The target was a WG repeat-containing protein from Sphingobacterium. Its site comprised strands bearing small and aliphatic side chains, bordered by aspartate-rich loops and a helical segment.

Target sequence: MISITEEPNLFLASKGGKYGYLDGQGKVAIPFIYSGATSFSDGVASVSLADSDDVILINTKGERVEIDAAAEATDII

Starting antibody Fv: VH: EVQLVQSGRGLVRPGGSLRLSCAASGFTFSNYGMSWVRQGPGMGLEWVSTIYPRVRIAYYVDSVKGRFTISRDNSKDTLFLHMTSLRAEDTAVYYCAKLLERGLSGRYFDSWGQGTLVTVSS VL: DIVMTQSPSTLSASVGDRVTITCRASQSSKKSLAWYQQKPGKAPKLLMYKISNLHTGVPSRFSGSGSGTEFTLTISSLQTDDFATYYCQKESFLTITFGPGTKVEIK

Predicted structure:
């Protein structure tokens, strides 16, 4: 079988000054809760919450993903 | 001692392309994010782009999106800036810079290269 | 987009003077602020990060303070090595913005 990475096509959108993501049918896939956001690239997007300046990475399910462990043991996550 | 030694081509016509490079030593390159910062003649500093280690995450100032590509080769401790569709307003000294902290923490530039002048003119 | 301003744009001072440089952001952000020193023909040098943390090797006569949209860099007793241009830097989400600079000149 050809290994095909099937990603949901999620589209960055804004509503009421917050960012979220819609699916290909225009349905809300990830809620409008982020004060900053990028489009997905390779299944990952960069986002920030309004009450935090920290940038985090999320997957297409809206779940936080961590930077590679090689970002060193001394980094506080 | 951290050293960032820059090279690259300095003169190009509008619409042209250039590739800048920045060779790093004195630290574990693959552990730190790297950035490009430019300074136009007689002007202040402008952040251009940041790339993080080991992940394909890069950020750009809006004015260069779609024209510039930041990249790194962790096996050669080298940072690159691939510039295309160059405009007169891209004329500047381009500095490479090392981020002080690892991860997605705040971006502070604790070590800088010597700068590379890029002139975009007819 | 965040807009940074600095005041004054140019400052004339003598050795031994107390110097205060102000940086203002157009929007409040919890992202920290940094200060850089640049001398003509040279790359910038990090002075302070996270508003008030002195970078390694920077003399203790430098200090920083501020919150919200207004931040200051203070040099308690200006030395000959301190004549330079000073830039503040702040983040907004993924964008980094520098202030336009404050040039500190010999009086």
């Amino acid at each position: 079988m050809i290994s095909i990475t099937e990603e949901p096509n999620l589209f960055l959108a804004s509503k009421g000054g917050k960012y979220g993501y819609l699916d290909g049918q225009g349905k809300v896939a990830i809620p409008f809760i982020y004060s900053g956001a990028t489009s997905f690239s390779d299944g990952v997007a960069s986002v920030s919450l309004a009450d935090s300046d920290d940038v985090i990475l999320i997957n297409t399910k809206g779940e936080r993903v961590e930077i590679d462990a090689a970002a060193e043991a001394t980094d506080i996550i | 001692e951290v050293q960032l030694v820059q090279s690259g081509r300095g003169l190009v016509r509008p619409g042209g392309s250039l590739r800048l490079s920045c060779a790093a030593s004195g630290f574990t390159f693959s552990n730190y994010g790297m950035s490009w910062v430019r300074q136009g003649p007689g002007m202040g500093l402008e952040w251009v782009s940041t790339i993080y280690p080991r992940v394909r995450i890069a950020y750009y100032v809006d004015s260069v999106k779609g024209r510039f590509t930041i990249s790194r080769d962790n096996s050669k401790d080298t940072l690159f800036l691939h510039m295309t569709s160059l405009r007169a307003e891209d004329t500047a000294v381009y500095y490479c810079a090392k981020l002080l902290e690892r991860g997605l923490s705040g971006r502070y530039f604790d070590s800088w290269g010597q700068g590379t002048l890029v002139t975009v003119s007819s | 987009d965040i807009v940074m301003t600095q005041s004054p744009s140019t400052l004339s001072a003598s050795v031994g003077d107390r110097v205060t440089i102000t940086c203002r952001a157009s929007q409040s952000s919890k992202k920290s602020l940094a200060w850089y020193q640049q001398k003509p023909g040279k790359a910038p040098k990090l002075l302070m990060y996270k508003i008030s943390n002195l970078h390694t090797g920077v003399p203790s006569r430098f200090s920083g303070s501020g919150s919200g949209t207004e931040f200051t860099l203070t040099i308690s007793s200006l030395q000959t090595d301190d004549f330079a241009t000073y830039y503040c830097q702040k983040e907004s989400f993924l964008t980094i913005t520098f202030g336009p600079g404050t040039k500190v000149e010999i009086k």

Residues were numbered sequentially along each chain; binder residues are labelled heavy or light, and all others belong to the target. All structures and effects on binding were computed, not measured.

In round 1, heavy Y52H/V55I/G106T replaced three residues without stable target contacts. The combination was predicted to boost binding and became the parent, the design on which further swaps were made. Heavy His52 settled against Leu57, heavy Ile55 grazed the surrounding hydrophobic patch, and heavy Thr106 brushed Asp54, while heavy Leu104 left Val55, Leu57 and Ile67. The smaller histidine ring may have fitted better, although no swap was isolated.

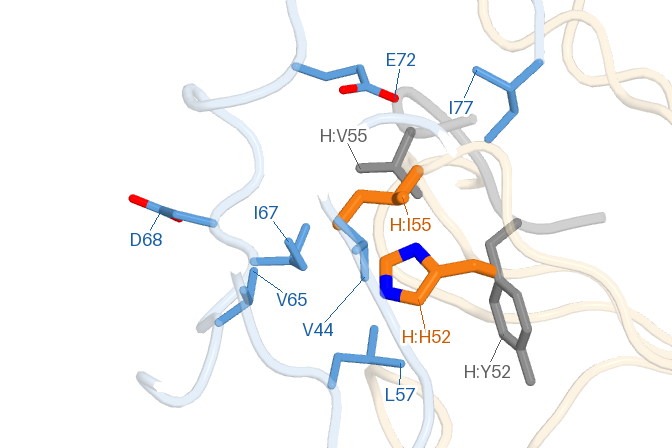
Heavy Y52H/V55I is shown with old side chains in gray, new ones in orange, and target residues including Val44, Leu57 and Ile67 in blue. Here and below, any dashes link polar atoms that lie close in one sampled model; only those that persist from model to model count as bonds in the text.

Round 2 tested heavy I55V/Y108F. Heavy Ile55 had grazed Val44, Leu57, Val65 and Ile77, whereas heavy Tyr108 had no regular partner. The pair was predicted to be tolerated, and the parent was retained. Heavy Val55 rested on Leu57 and heavy Ser75 reached Thr74, suggesting that this patch accommodated either branched side chain.

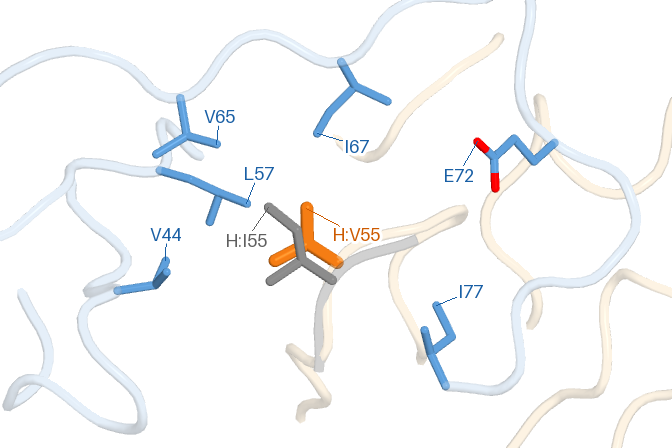
Heavy I55V is shown beside Val44, Leu57 and Val65.

Round 3 combined heavy H52I/I57Y with light F93Y. The original residues had contacted Leu57, Val44 and the strand surface around Gly36 and Ser48, respectively. The set was predicted to be severely damaging, and no reliable binding geometry emerged. Added bulk or a buried hydroxyl could have interfered, but the cause remained unresolved.

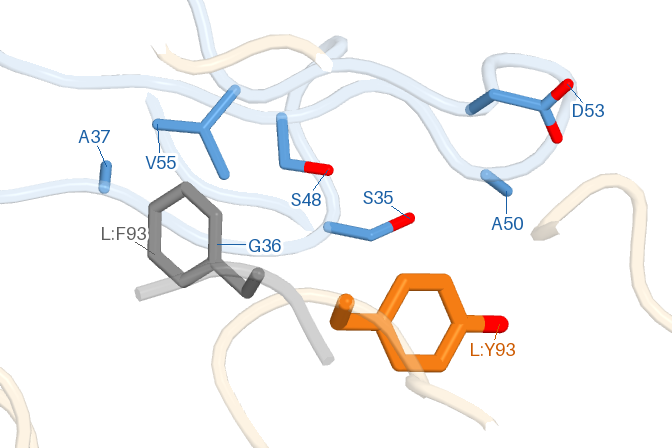
Light F93Y is shown with Gly36, Ala37 and Ser48.

In round 4, heavy R54K/S105K altered an arginine lying against Ile67, Ala69 and Glu72 and a serine skimming Asp54 and Val55. Predicted binding was essentially unchanged, so the parent stayed. The binder shifted, bringing light Lys30 onto Ser52. Both new lysines made only glancing contacts, suggesting that positive charge added little without close pairing.

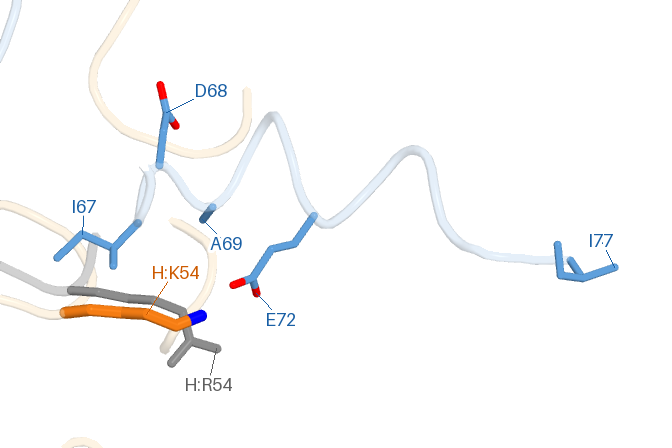
Heavy R54K is shown near Ile67, Ala69 and Glu72.

Round 5 paired heavy Y59H with light F93R. Heavy Tyr59 had hydrogen-bonded to Ser46, and light Phe93 had covered Gly36, Ala37 and Ser46 through Ser48. The pair was expected to enhance affinity and was carried forward. Heavy His59 kept the Ser46 bond, while light Arg93 lay against Ser35 and formed a backbone hydrogen bond with Asp53. Heavy Arg56 gained a backbone bond with Ser41, heavy Ile57 reached Ala45, and light Leu94 reached Gly36. Replacing both large rings may have let their neighbours seat more closely, with arginine suiting the acidic rim.

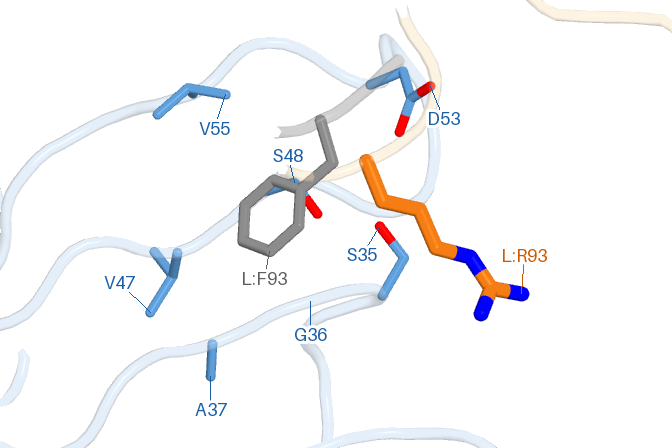
Light F93R is shown with Ser35, Gly36 and Asp53.

Round 6 introduced heavy S30I and light L94A. Heavy Ser30 had only brushed Ala69, while light Leu94 had covered Gly36, Ala37, Val47, Ser48 and Val55. The swaps were expected to hurt greatly, and the complex could not be modelled with confidence. Alanine was plausibly too short to cover the strands, although the heavy swap may have contributed.

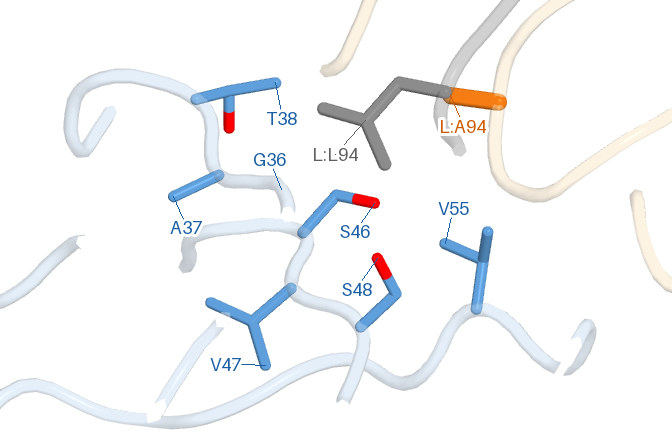
Light L94A is shown with Gly36, Val47 and Val55.

In round 7, heavy H59Y/Y108F and light R93F changed the histidine bonded to Ser46, a noncontacting tyrosine, and the arginine at Ser35 and Asp53. The set was predicted to diminish binding. Light Phe93 returned to the strands, and the neighbouring contacts gained in round 5 disappeared. A new salt bridge from heavy Arg56 to Asp42 apparently did not compensate.

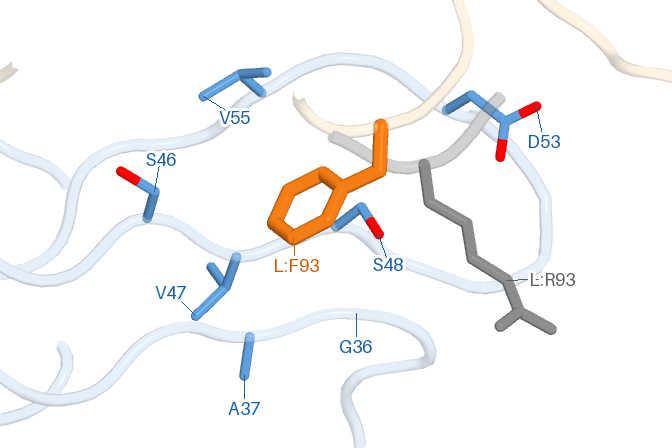
Light R93F is shown with Gly36, Ser48 and Asp53.

Round 8 applied heavy I55V/H59Y and light E91N. Heavy Ile55 had contacted Val44 and Ile67, heavy His59 had bonded to Ser46, and light Glu91 had grazed Asp53. The swaps were expected to reduce affinity sharply. Both heavy positions kept their partners, but light Lys31 lost its salt bridge to Asp54 and light Arg93 its bond to Asp53. Light Glu91 may have helped position these basic residues.

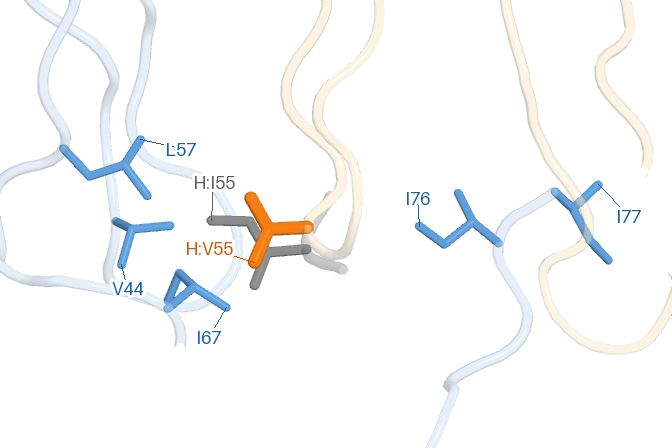
Heavy I55V is shown beside Val44, Leu57 and Ile67.

Round 9 joined heavy I55V, at the Val44 and Ile67 contact, with light R93F, at the Ser35 and Asp53 contact. The pair was predicted to be highly damaging. The binder moved, placing heavy Val55 on Leu57 and Ala70 and breaking the heavy-chain bonds to Ser41 and Ser46. The phenyl ring, back on the strands, may have displaced the adjacent heavy loop.

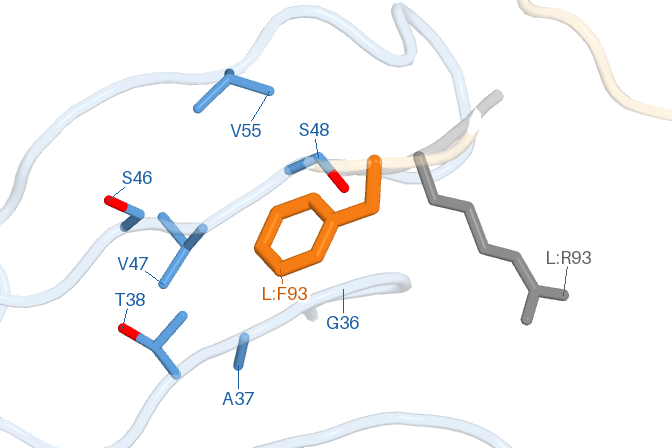
Light R93F is shown with Ala37, Thr38 and Ser46.

Round 10 revisited heavy I55V/Y108F, with heavy Ile55 now against Val44 and Ile67 and heavy Tyr108 still lacking a partner. The pair was predicted to be advantageous and gave the new parent. Heavy Val55 only skimmed Leu57 and Ile77, and heavy Phe108 made no stable contact, so the contacts did not explain the gain. The contrast with round 2 suggested a dependence on the swaps adopted in between.

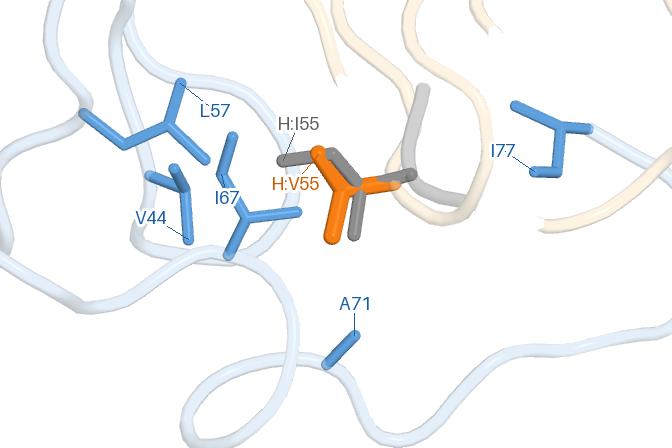
Heavy I55V is shown beside Leu57, Ile67 and Ile77.

In round 11, heavy H59Y and light E91N replaced the histidine bonded to Ser46 and the glutamate bordering Asp53. They were expected to hurt substantially. Heavy Tyr59 kept the bond and added Thr38, and heavy Arg102 paired with Asp68, but light Lys31 again lost Asp53 and Asp54. As in round 8, disruption at the acidic rim seemed likely, though either swap could have caused it.

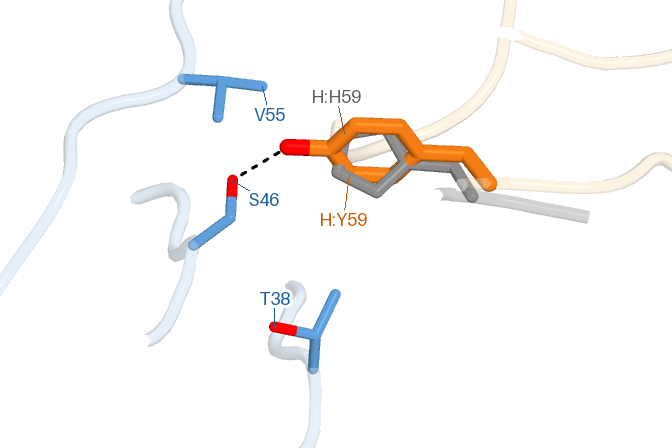
Heavy H59Y is shown with Thr38, Ser46 and Val55.

Round 12 tested light N53T/R93F. Light Asn53 had no persistent contact, whereas light Arg93 had engaged Ser35 and Asp53. The pair was predicted to diminish binding markedly. Light Phe93 spread across the strands, while heavy-chain contacts with Ser41, Ala45 and Ser46 were lost. Its broad footprint again appeared to come at its neighbours' expense.

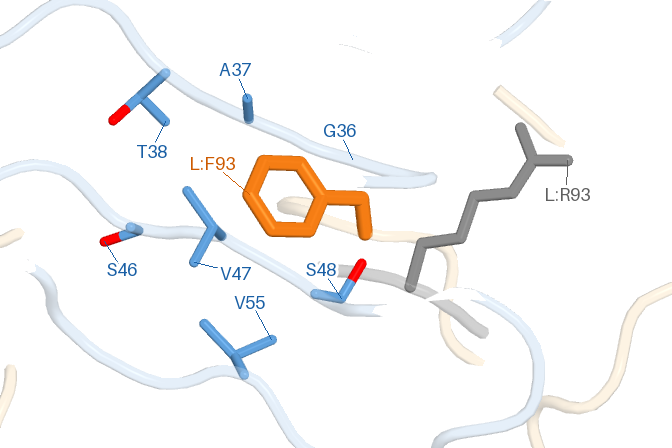
Light R93F is shown with Gly36, Ser46 and Val55.

Round 13 introduced heavy R54T/R56I. Heavy Arg54 had loosely approached Asp68, Ala73, Thr74 and Ile77, and heavy Arg56 had bonded to Ser41 and leaned on Ile77. The swaps were expected to reduce affinity greatly. Heavy Thr54 met Ala69, but heavy Ile56 merely grazed Ser41 and Asp42. Losing the backbone bond and two positive charges near an acidic surface probably contributed.

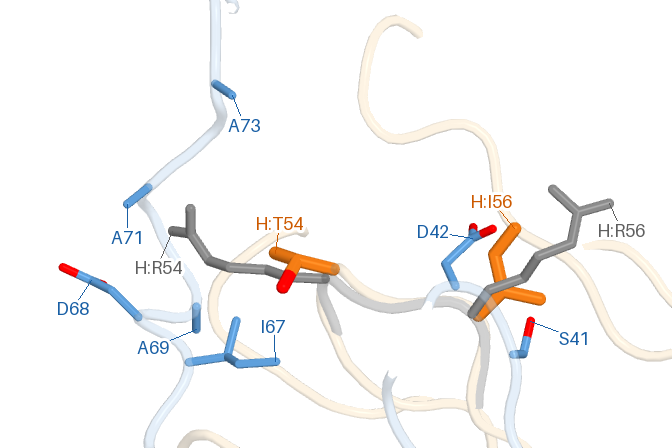
Heavy R54T/R56I is shown near Ser41, Asp42 and Asp68.

In round 14, heavy R54I and light K30W replaced basic residues in marginal contact with the Asp68 region and with Asp51 and Ser52, respectively. The pair was predicted to be strongly damaging. Nevertheless, heavy Ile54 contacted Ile67 and Glu72, and light Trp30 rested on Ser52 and bonded to the Asp51 backbone. Lost electrostatic attraction may have outweighed the added packing.

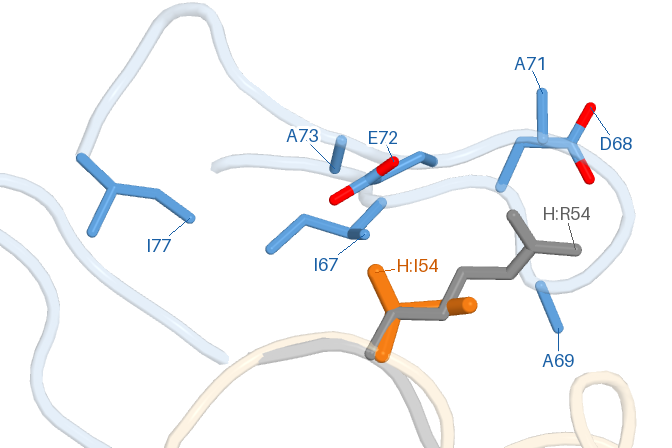
Heavy R54I is shown near Ile67, Asp68 and Glu72.

Round 15 combined heavy V55I/R107Y with light R93Q. Heavy Val55 had skimmed Leu57 and Ile77, heavy Arg107 had brushed target Val55, and light Arg93 had held Ser35 and Asp53. The set was expected to hurt severely and yielded no dependable placement. Removing two arginines was a plausible cause, but no contacts were available to support it.

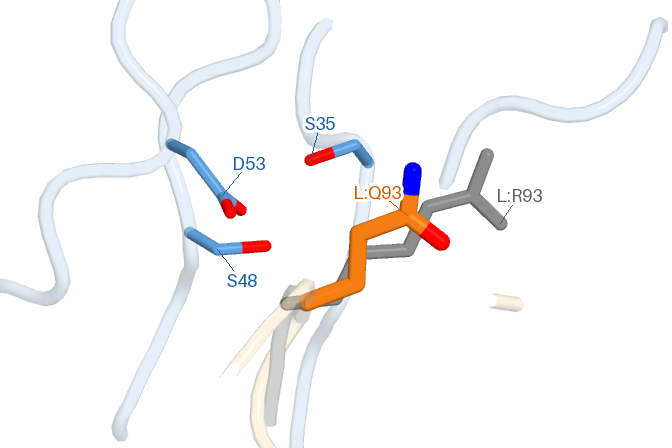
Light R93Q is shown with Ser35, Ser48 and Asp53.

Round 16 tested light K31R/L94I, changing the lysine paired with Asp54 and the leucine spanning the strands. The swaps were predicted to diminish binding. Light Arg31 preserved the salt bridge, whereas light Ile94 retained only Gly36 and Ala37, and heavy Ile57 left Leu57. Branching nearer the backbone probably suited this surface less well.

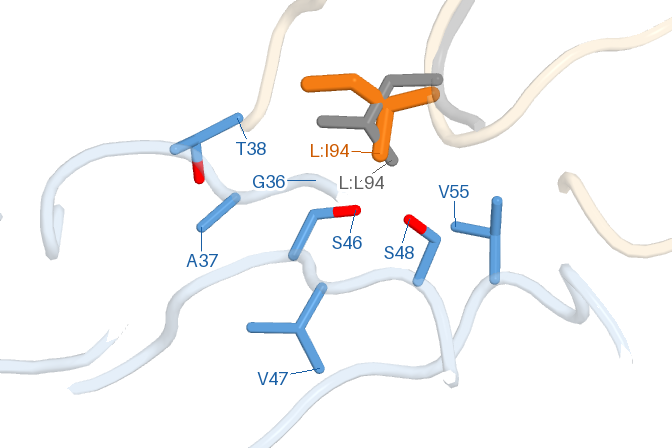
Light L94I is shown with Gly36, Ala37 and Val47.

Round 17 applied heavy R54K/L104F and light L94E. Heavy Arg54 had lain loosely near Asp68, heavy Leu104 had no stable partner, and light Leu94 had covered the strands. The set was expected to reduce affinity. Light Glu94 bonded to Ser48 and kept target Val55, but the binder shifted, losing heavy-chain packing against Leu57 and Ser46. A carboxylate was probably a poor substitute for nonpolar coverage.

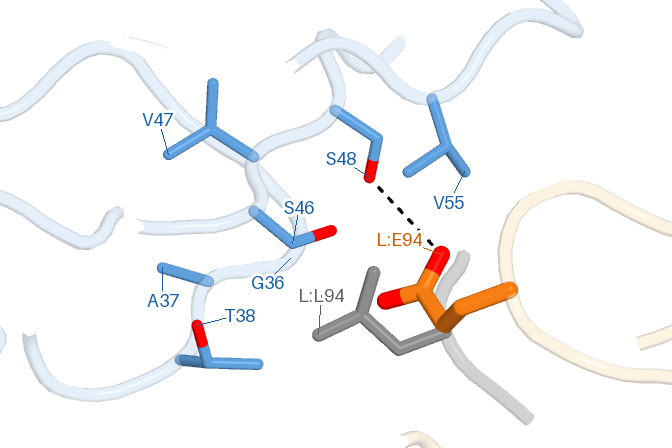
Light L94E is shown with Val47, Ser48 and Val55.

In round 18, heavy A58N/H59A and light S92Y altered residues that had respectively grazed Thr38, bonded to Ser46 and brushed Asp53. The combination was predicted to be very damaging, with no trustworthy arrangement of the complex. Alanine could not supply a side-chain hydrogen bond, and the two larger residues may have caused crowding.

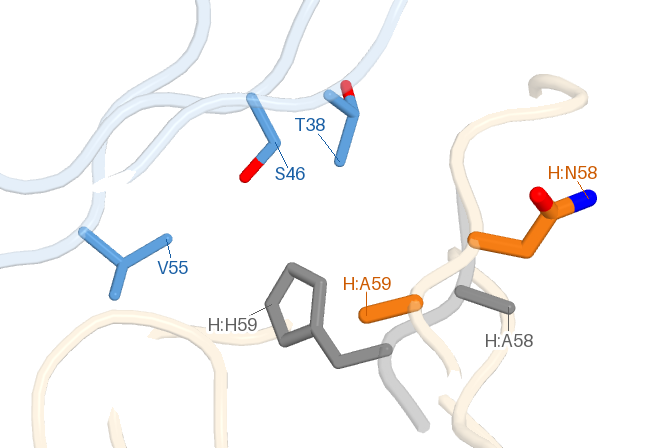
Heavy A58N/H59A is shown with Thr38, Ser46 and Val55.

The best design overall was the parent from round 10, carrying heavy Y52H/Y59H/G106T/Y108F and light F93R, with heavy position 55 restored to valine. It was predicted to bind far better than the start, through a confidently modelled interface.

Final sequence: VH: EVQLVQSGRGLVRPGGSLRLSCAASGFTFSNYGMSWVRQGPGMGLEWVSTIHPRVRIAHYVDSVKGRFTISRDNSKDTLFLHMTSLRAEDTAVYYCAKLLERGLSTRFFDSWGQGTLVTVSS VL: DIVMTQSPSTLSASVGDRVTITCRASQSSKKSLAWYQQKPGKAPKLLMYKISNLHTGVPSRFSGSGSGTEFTLTISSLQTDDFATYYCQKESRLTITFGPGTKVEIK

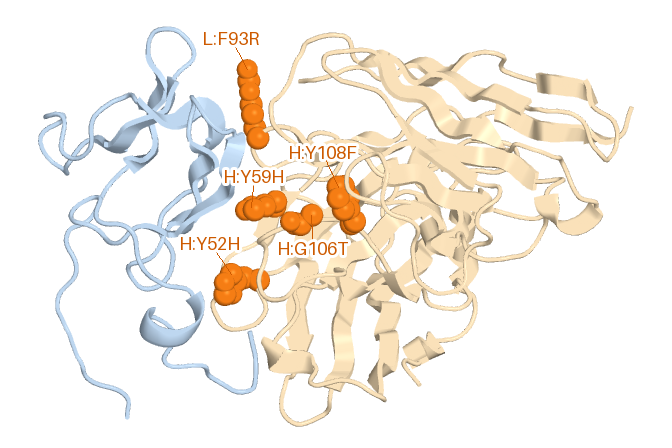
The final complex is shown with the target in pale blue, the binder in pale orange, and side chains differing from the start as orange spheres.

Taken together, the predictions favored nonpolar coverage of the strands, flanked by basic residues, although every swap was tested in combination. Light Leu94 covered the surface around Gly36 and Val47, while heavy His52 and heavy Ile57 met the hydrophobic patch around Leu57. Heavy His59 supplied a compact hydrogen-bonding partner for Ser46 and was favored together with light Arg93, which joined light Lys31 at Asp53 and Asp54. Heavy Arg56 engaged Ser41, and the heavy framework residues Arg72 and Asn74 formed backbone bonds with target Ile77 and Asp75. The predictions disfavored variants that shortened, rebranched or charged light Leu94, restored phenylalanine at light 93, paired heavy Tyr59 with light Asn91, or removed positive charges facing the acidic rim, even where new contacts appeared.